Mutating a nanobody against a retroviral aspartyl protease

The target was a retroviral aspartyl protease from Chloroflexota, or possibly one domain of it.

Target sequence: MGTFTVSLTVGNLETGATETVNALVDTGATYSMIPASVLERIGITPTRSRRLRIASGERVERQTALAFFETEGYEGEARVVFGPEGLYLLGATALEDMLLVVDPVSKRLVPEESLLT

Starting nanobody, numbered sequentially along the chain: QVQLQESGGGLVQAGGSLRLSCAASGSSSPIALMGWYRQAPGKQRELVAVIYQGYINYADSVKGRFTISRDNAKNTVYLQMDSLRPEDTAVYYCNAEDDPLAPDEYWGQGTQVTVSS

A model of the two together, with the target as the first chain:
């Protein structure tokens, strides 16, 4: 898969605190992943553990929470995984809630309705 | 299990260059996330750079001067350090994770980089 990054604003749904990051668009990831330090800095605390399958086939439990997401003026709310430092992933469920899809030719995000028209 | 061995550290004058290498051994599967951290005396360990597939991220303090790269066939990650400054003096640690979701991470023993004025 070709890779590209976007400017992504992540936010605390309760307080409105936000931080903007450059995130790798990764439709192979179900959930977005943001460093735990970043989520904690904007006051997002874990609310639910999820059992996720890693590449080896093993299942692991990871801490998650709901967060606000915005990119290019499109907004959504989705579950985010508390992840390692330096890695920012924008995953499939956040894209779906923002009604965005990947255009693999131009390597950019486009509104879901534009592919239907 | 996975063992990481750093090399390439040493003493260099300000403005000089060094190239660090970190070879991973003991894993039959590809390592998904690799990176470099550093720790100066009396300070906390800090991220320098990470590489994940085609995604690369740098700490602001090293952008434009350091370049991370990787040779997947050798399971080896490199850090090219140019325009070195005395504040880059630290022990540099290689870090690896089989999968960013996995709970286990691996660390090398570190290599000293000293930049004299």
């Amino acid at each position: 898969m070709g890779t590209f990054t976007v400017s992504l604003t992540v936010g605390n749904l309760e307080t409105g605190a936000t931080e903007t990051v450059n995130a790798l668009v990764d439709t192979g990831a179900t959930y977005s992943m943001i460093p735990a330090s970043v989520l904690e800095r904007i006051g997002i605390t874990p609310t639910r553990s999820r059992r996720l399958r890693i590449a080896s086939g093993e299942r692991v439990e990871r801490q998650t929470a709901l967060a606000f997401f915005e990119t290019e003026g499109y907004e959504g709310e989705a579950r985010v995984v508390f992840g390692p430092e330096g890695l920012y992933l924008l995953g499939a469920t956040a894209l779906e809630d923002m009604l965005l899809v990947v255009d693999p030719v131009s390597k950019r995000l486009v509104p879901e309705e534009s592919l239907l028209t | 299990q996975v063992q990481l061995q750093e090399s390439g550290g040493g003493l260099v004058q300000a403005g000089g260059s060094l190239r660090l290498s970190c070879a991973a051994s003991g894993s039959s599967s590809p390592i998904a996330l690799m990176g470099w951290y550093r720790q100066a005396p009396g300070k906390q360990r800090e991220l320098v750079a990470v590489i994940y597939q085609g995604y690369i991220n740098y700490a602001d303090s090293v952008k434009g001067r350091f370049t991370i790269s990787r040779d997947n066939a050798k399971n080896t990650v490199y850090l090219q350090m140019d325009s070195l400054r005395p504040e880059d003096t630290a022990v540099y640690y290689c870090n690896a994770e089989d999968d960013p979701l996995a709970p286990d991470e691996y660390w090398g023993q570190g290599t000293q980089v000293t930049v004299s004025s």

All structures and outcomes here were computed, not measured.

Step 1. The binder bearing p.Tyr52Gly and p.Tyr55Leu was predicted to engage the target far less tightly than the starting design. In that design's CDR2 loop, Tyr52 rested against the target's Leu24, Leu87 and Leu89, and Tyr55 against its Thr5, Leu24 and Leu87. The variant had no reliable pose. Removing both rings probably left this greasy patch poorly covered, though neither mutation was tested alone.

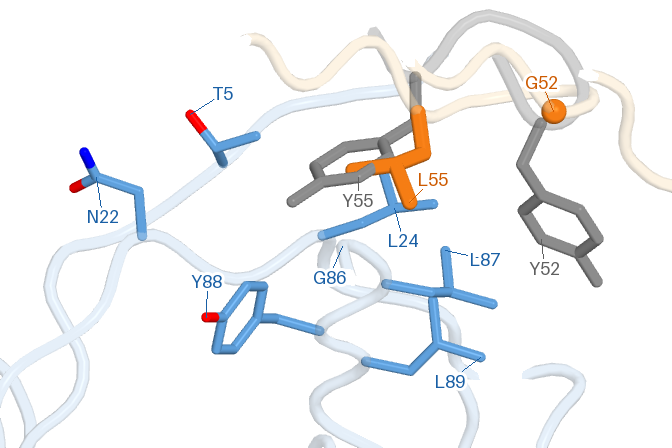
Mutations p.Tyr52Gly and p.Tyr55Leu laid onto the earlier pose near the target's Thr5, Leu24, Leu87 and Leu89, with old side chains gray, new ones orange and target residues blue. Each close-up shows one of several predicted models, with close polar atoms joined by dashes; the description keeps to bonds found in a majority of the models.

Step 2. As for p.Tyr52Phe, the binder was predicted to bind about as well as before. Phenylalanine kept the contacts with the target's Leu87 and Leu89 while losing the one with Leu24. The tyrosine hydroxyl therefore seemed dispensable, and the starting design remained the running best.

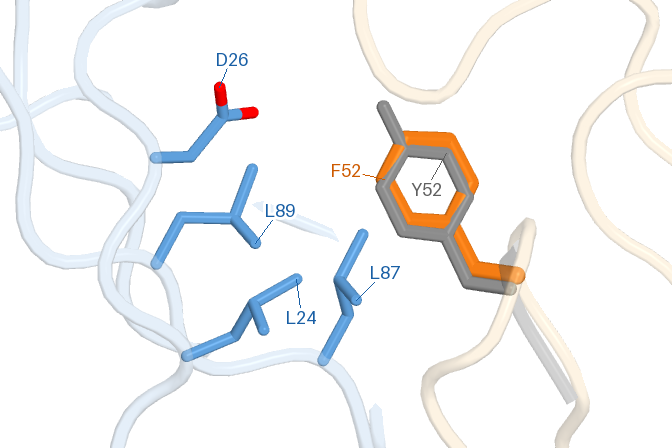
Mutation p.Tyr52Phe beside the target's Leu24, Leu87 and Leu89.

Step 3. The thing to know about p.Tyr55Glu with p.Asn57Phe was that the pair greatly weakened the predicted interaction. No dependable pose emerged. Glutamate put a charge where a ring had met the target's leucines, and phenylalanine's side chain could not replace Asn57's hydrogen bond to the backbone of the target's Gly86. Either change might have been responsible.

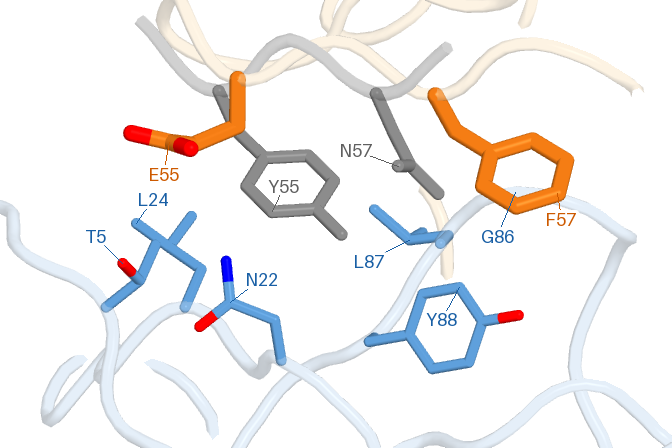
Mutations p.Tyr55Glu and p.Asn57Phe near the target's Thr5, Leu24, Gly86 and Leu87.

Step 4. The computed guess was that p.Tyr52Phe with p.Leu101Thr weakened binding severely. The variant could not be placed with confidence. Since p.Tyr52Phe alone had been harmless, suspicion fell on position 101 in CDR3. Leu101 had nestled against the target's Met33, Leu52 and Ile54, with its backbone hydrogen-bonded to Arg62. Threonine, shorter and more polar, probably filled that hydrophobic site poorly.

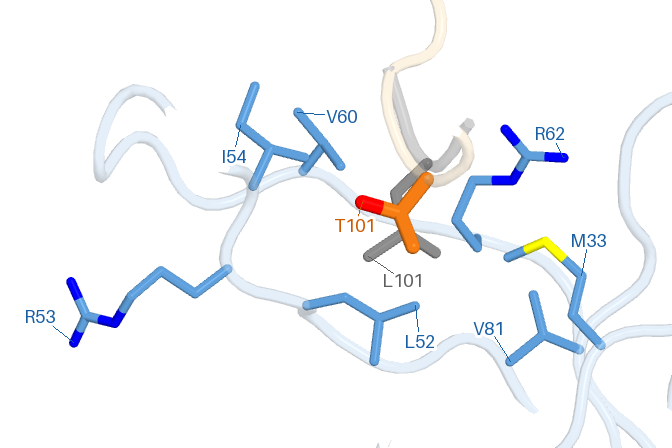
Mutation p.Leu101Thr among the target's Met33, Leu52, Ile54 and Arg62.

Step 5. The binder bearing p.Asp99Leu was expected to hold the target much less tightly than the running best did. Asp99, in CDR3, had lain against the target's Ile54 and hydrogen-bonded to the backbone of Ala55. Leucine has a similar shape but no polar atoms in its side chain, which may explain why the variant found no trustworthy pose.

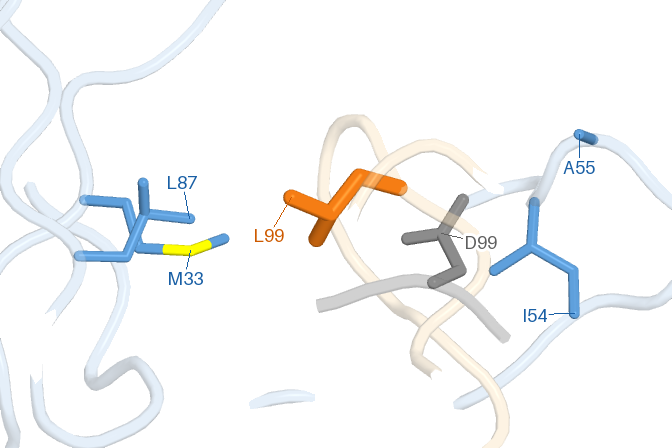
Mutation p.Asp99Leu near the target's Ile54 and Ala55.

Step 6. With p.Asp99Gln, the binder ended up binding far worse in the prediction. Its pose was again uncertain. Glutamine can form hydrogen bonds, so polarity alone was apparently not enough beside the target's Ile54 and Ala55. Aspartate's short reach, its charge or its influence on the loop's shape may have mattered.

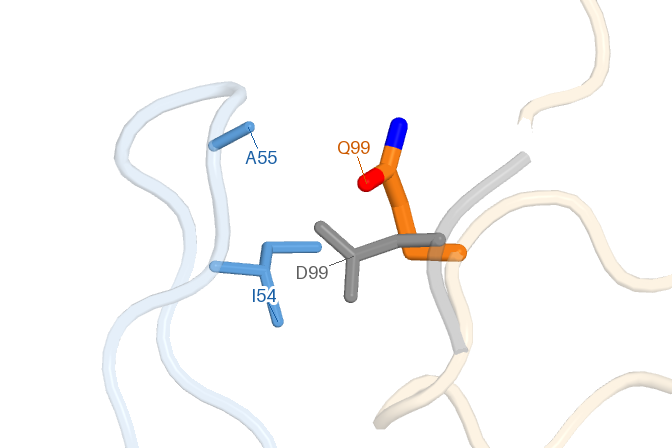
Mutation p.Asp99Gln near the target's Ile54 and Ala55.

Step 7. The point about p.Tyr52Ala was that it sharply weakened the modelled interaction. A methyl group replaced the ring that had covered the target's Leu24, Leu87 and Leu89, and no convincing pose remained. Given that phenylalanine had been tolerated, the lost ring was the likely cause.

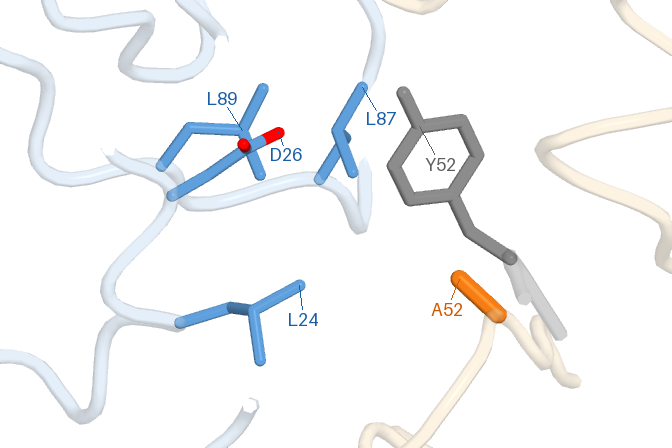
Mutation p.Tyr52Ala facing the target's Leu24, Leu87 and Leu89.

Step 8. The prediction was that p.Glu97Tyr with p.Ala102Leu strengthened binding, and this variant became the running best. Both positions lay in CDR3. Glu97 had only grazed the target's Pro84, whereas Tyr97 settled against it, as aromatic rings often do with proline. Ala102 had brushed the target's Ile54 and Arg62, whereas Leu102 made solid contact with Ile54. The added packing seemed to outweigh the loss of Asp99's hydrogen bond to the target's Ala55, though the credit could not be divided between the mutations.

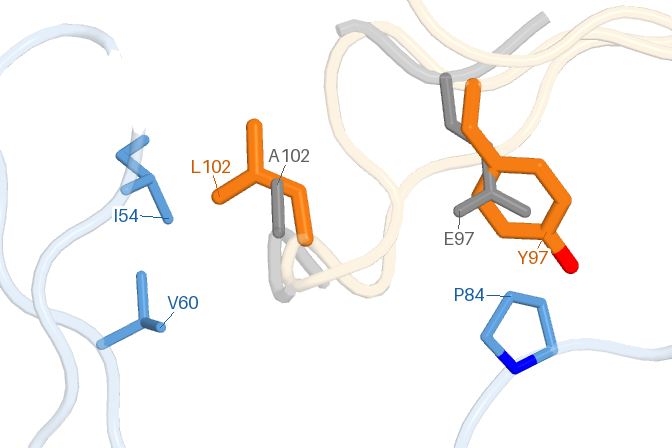
Mutations p.Glu97Tyr and p.Ala102Leu beside the target's Pro84, Ile54 and Val60.

Step 9. The binder bearing p.Tyr52Val and p.Tyr97Ile was predicted to grip the target far less tightly than the new running best. Tyr52 had been touching the target's Leu24 and Leu87, and Tyr97 its Pro84. With smaller, branched side chains in place of both rings, no reliable pose was found. Hydrophobicity alone seemed insufficient at one or both sites.

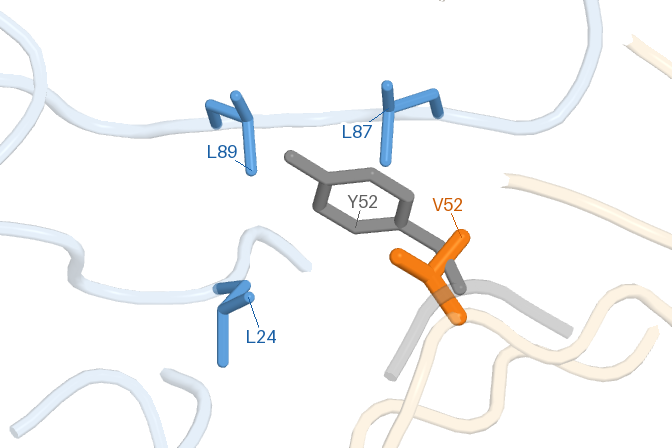
Mutation p.Tyr52Val near the target's Leu24, Leu87 and Leu89.

Step 10. As for p.Tyr55Trp, predicted binding ended up far worse. Tryptophan still met the target's Thr5, Leu24 and Leu87, and the binder's Asp99 regained its bond to Ala55. However, the hydrogen bond that Tyr55 made to the backbone of the target's Asn22 in the running best was gone. The missing hydroxyl or the bulkier ring may have hurt, but the contacts did not fully explain so large a drop.

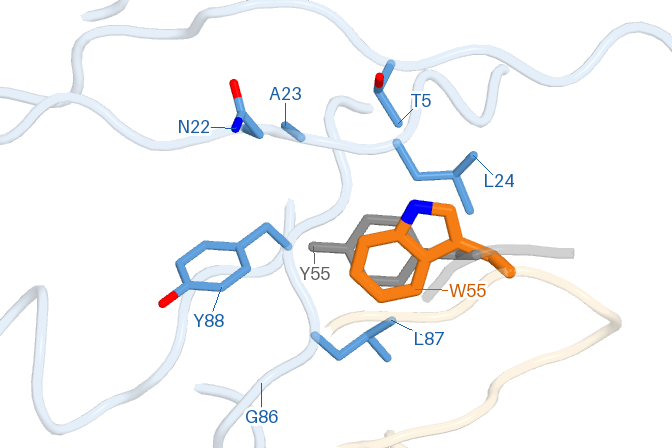
Mutation p.Tyr55Trp beside the target's Thr5, Asn22, Leu24 and Leu87.

Step 11. The thing to know about p.Leu102Trp was that it weakened the computed interaction. The larger side chain kept the contact with the target's Ile54 and reached Val60 too, and the Asp99 bond to Ala55 returned. But the binder's Pro100 lost both its backbone hydrogen bond to the target's Arg62 and its contact with Pro84. The extra bulk probably nudged CDR3 out of position.

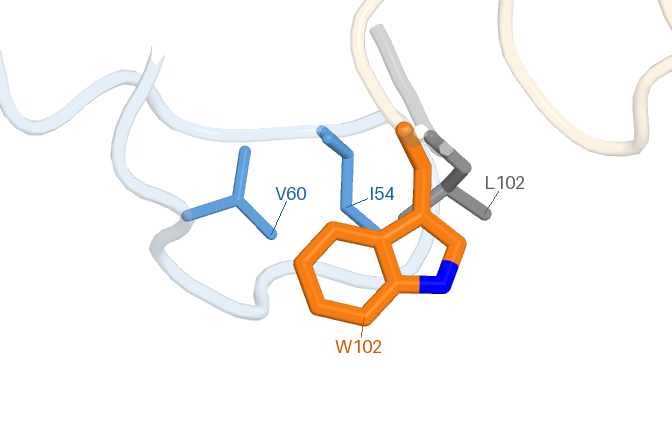
Mutation p.Leu102Trp beside the target's Ile54 and Val60.

Step 12. The computed guess was that p.Leu33Phe with p.Tyr97Gly weakened binding. Leu33, in CDR1, and Tyr97 had both leaned on the target's Pro84, and neither replacement kept a lasting hold on the target. The binder's Pro100 also came away from the target's Arg62, Pro84 and Leu87. In CDR2, Val50 gained contact with the target's Leu87 and Tyr52 a hydrogen bond to Asp26, which apparently did not compensate.

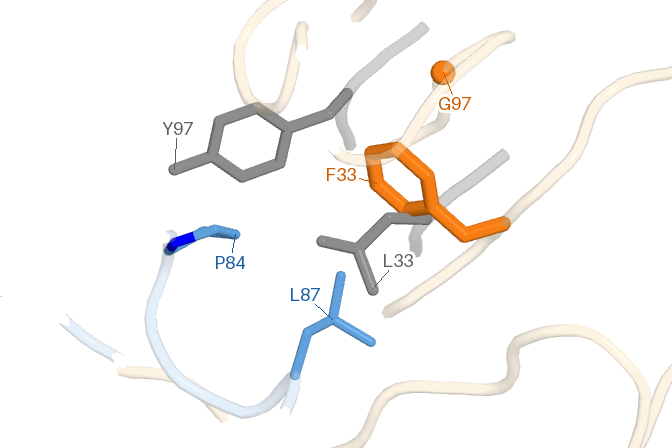
Mutations p.Leu33Phe and p.Tyr97Gly near the target's Pro84 and Leu87.

Step 13. The binder bearing p.Tyr52Leu and p.Leu102Ile was expected to engage the target much less tightly than the running best did. Ile102 preserved the contact with the target's Ile54, while the binder's Leu52 kept Leu87 but lost Leu24. Next door, Tyr55 traded its hydrogen bond to the target's Asn22 for backbone bonds to Gly86 and Tyr88, suggesting that CDR2 had shifted. This fitted a need for a ring at position 52, although the isoleucine could have contributed.

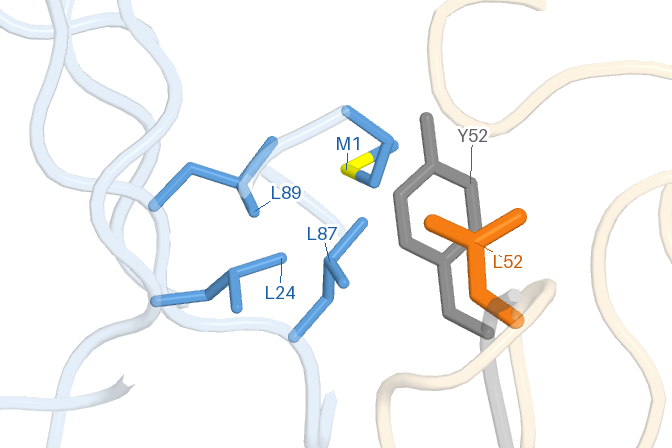
Mutation p.Tyr52Leu near the target's Leu24, Leu87 and Leu89.

Step 14. With p.Asp98Leu, the binder ended up binding better in the prediction, and the mutation joined p.Glu97Tyr and p.Ala102Leu in the running best. Neither side chain at this CDR3 position made persistent contact with the target, but neighbouring Asp99 recovered its hydrogen bond to the backbone of the target's Ala55. The effect was presumably indirect, perhaps through loop shape or the removal of a negative charge beside Asp99.

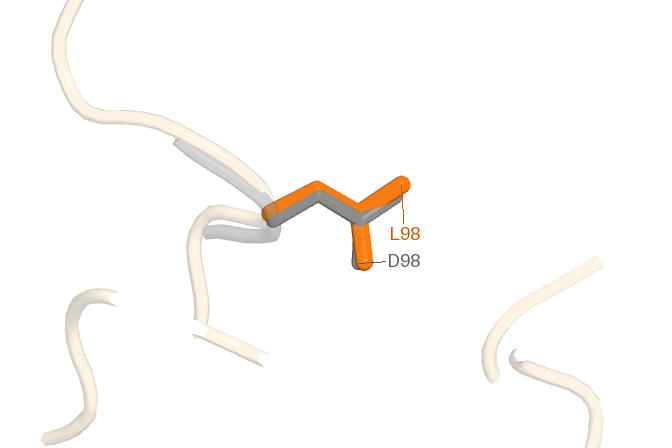
Mutation p.Asp98Leu, with no target residue close enough to be drawn.

Step 15. The point about p.Ser28Lys with p.Glu105Gly was that the pair left the predicted interaction essentially alone. Position 28 in CDR1 and position 105 in CDR3 had no stable contact with the target before or after. The binder's Tyr37 picked up a contact with the target's Glu85, to no evident benefit, and the mutations were not kept.

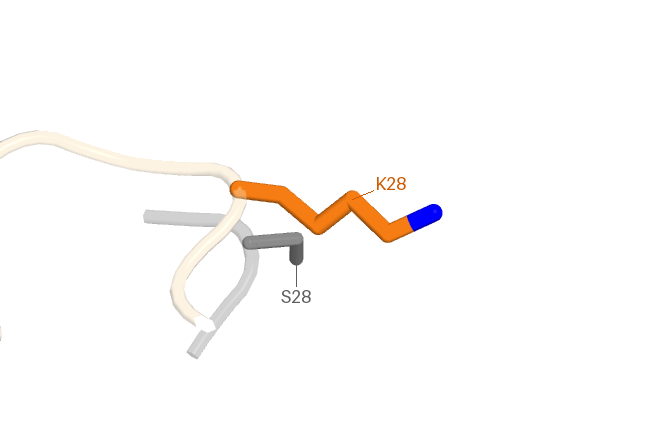
Mutation p.Ser28Lys, with no target residue near enough to be shown.

Step 16. The prediction was that p.Gly54Asp left binding about unchanged. Gly54, in CDR2, had made no regular contact, and the aspartate only skimmed the target's Thr3. This position seemed to lie at the rim, with room for a side chain but little to gain. The running best stood.

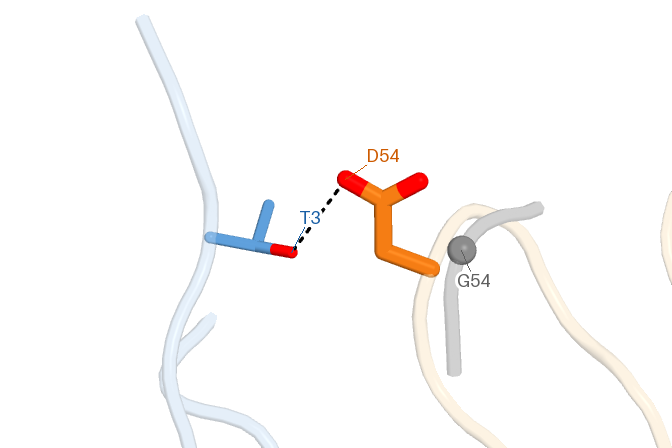
Mutation p.Gly54Asp near the target's Thr3.

Step 17. The binder bearing p.Gln53Lys and p.Gly54Asp was predicted to engage the target about as tightly as the running best did. Neither original CDR2 residue had held onto the target. Now Lys53 lightly touched the target's Asp26, and Asp54 hydrogen-bonded to its Thr3. Exposed polar contacts compete with water, which may be why these added little. The pair was not carried forward.

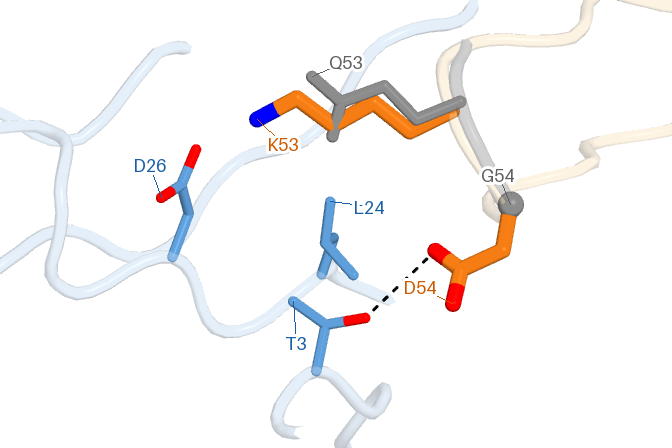
Mutations p.Gln53Lys and p.Gly54Asp near the target's Thr3 and Asp26.

Step 18. As for p.Gly54Asp with p.Pro100Val, modelled binding ended up much the same, and the running best stayed. Asp54 brushed the target's Met1, Gly2 and Thr3. Val100 lost proline's contact with the target's Pro84 but kept those with Met33 and Leu87, along with the backbone hydrogen bond to Arg62. A compact hydrophobic residue seemed to be enough there.

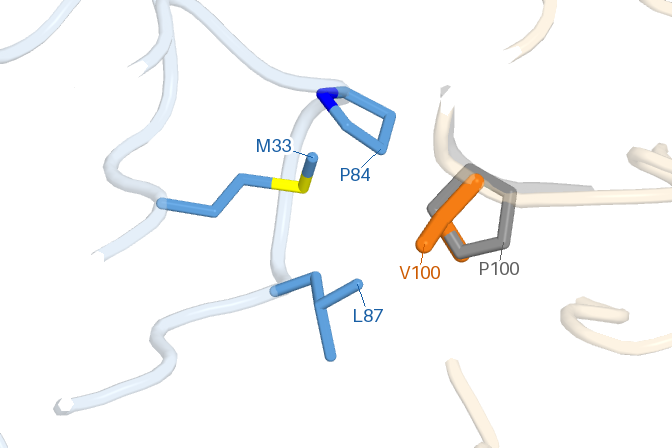
Mutation p.Pro100Val beside the target's Met33, Pro84 and Leu87.

The best design overall came from step 14 and carried p.Glu97Tyr, p.Asp98Leu and p.Ala102Leu. It was predicted to bind far better than the starting nanobody, with a confidently modelled interface.

Final sequence: QVQLQESGGGLVQAGGSLRLSCAASGSSSPIALMGWYRQAPGKQRELVAVIYQGYINYADSVKGRFTISRDNAKNTVYLQMDSLRPEDTAVYYCNAYLDPLLPDEYWGQGTQVTVSS

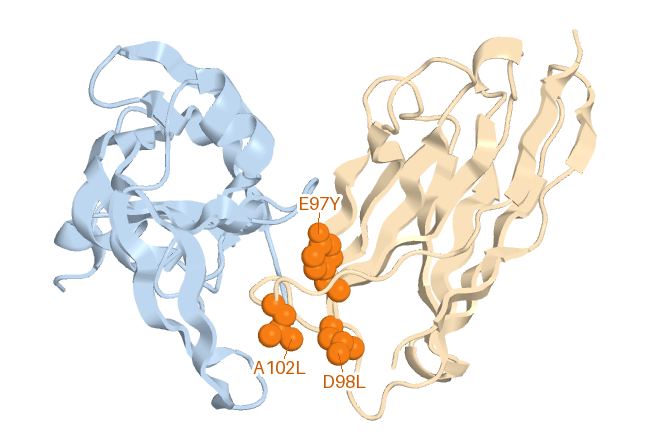
The whole final complex, with the target pale blue, the binder pale orange and the side chains that differ from the start as orange spheres.

For this target, the predictions favored aromatic cover from CDR2 over the target's Leu24 and Leu87: tyrosine or phenylalanine at position 52, and tyrosine at 55, which also bonded to the backbone of the target's Asn22. The binder's Val50 and Asn57 met the target's Gly86, while its Leu33 and Tyr97 held Pro84.

In CDR3, they favored aspartate at 99 beside the target's Ala55, proline or valine at 100 against Met33 and Leu87, and leucines at 101 and 102 against Ile54, with the backbone of 100 and 101 bonded to the target's Arg62. Leucine at 98 seemed to help indirectly, while the changes tried at binder positions 28, 53, 54 and 105 offered little. The predictions argued against giving up the ring at 52, putting tryptophan at 55 or 102, replacing Asp99, or placing a small polar residue at 101.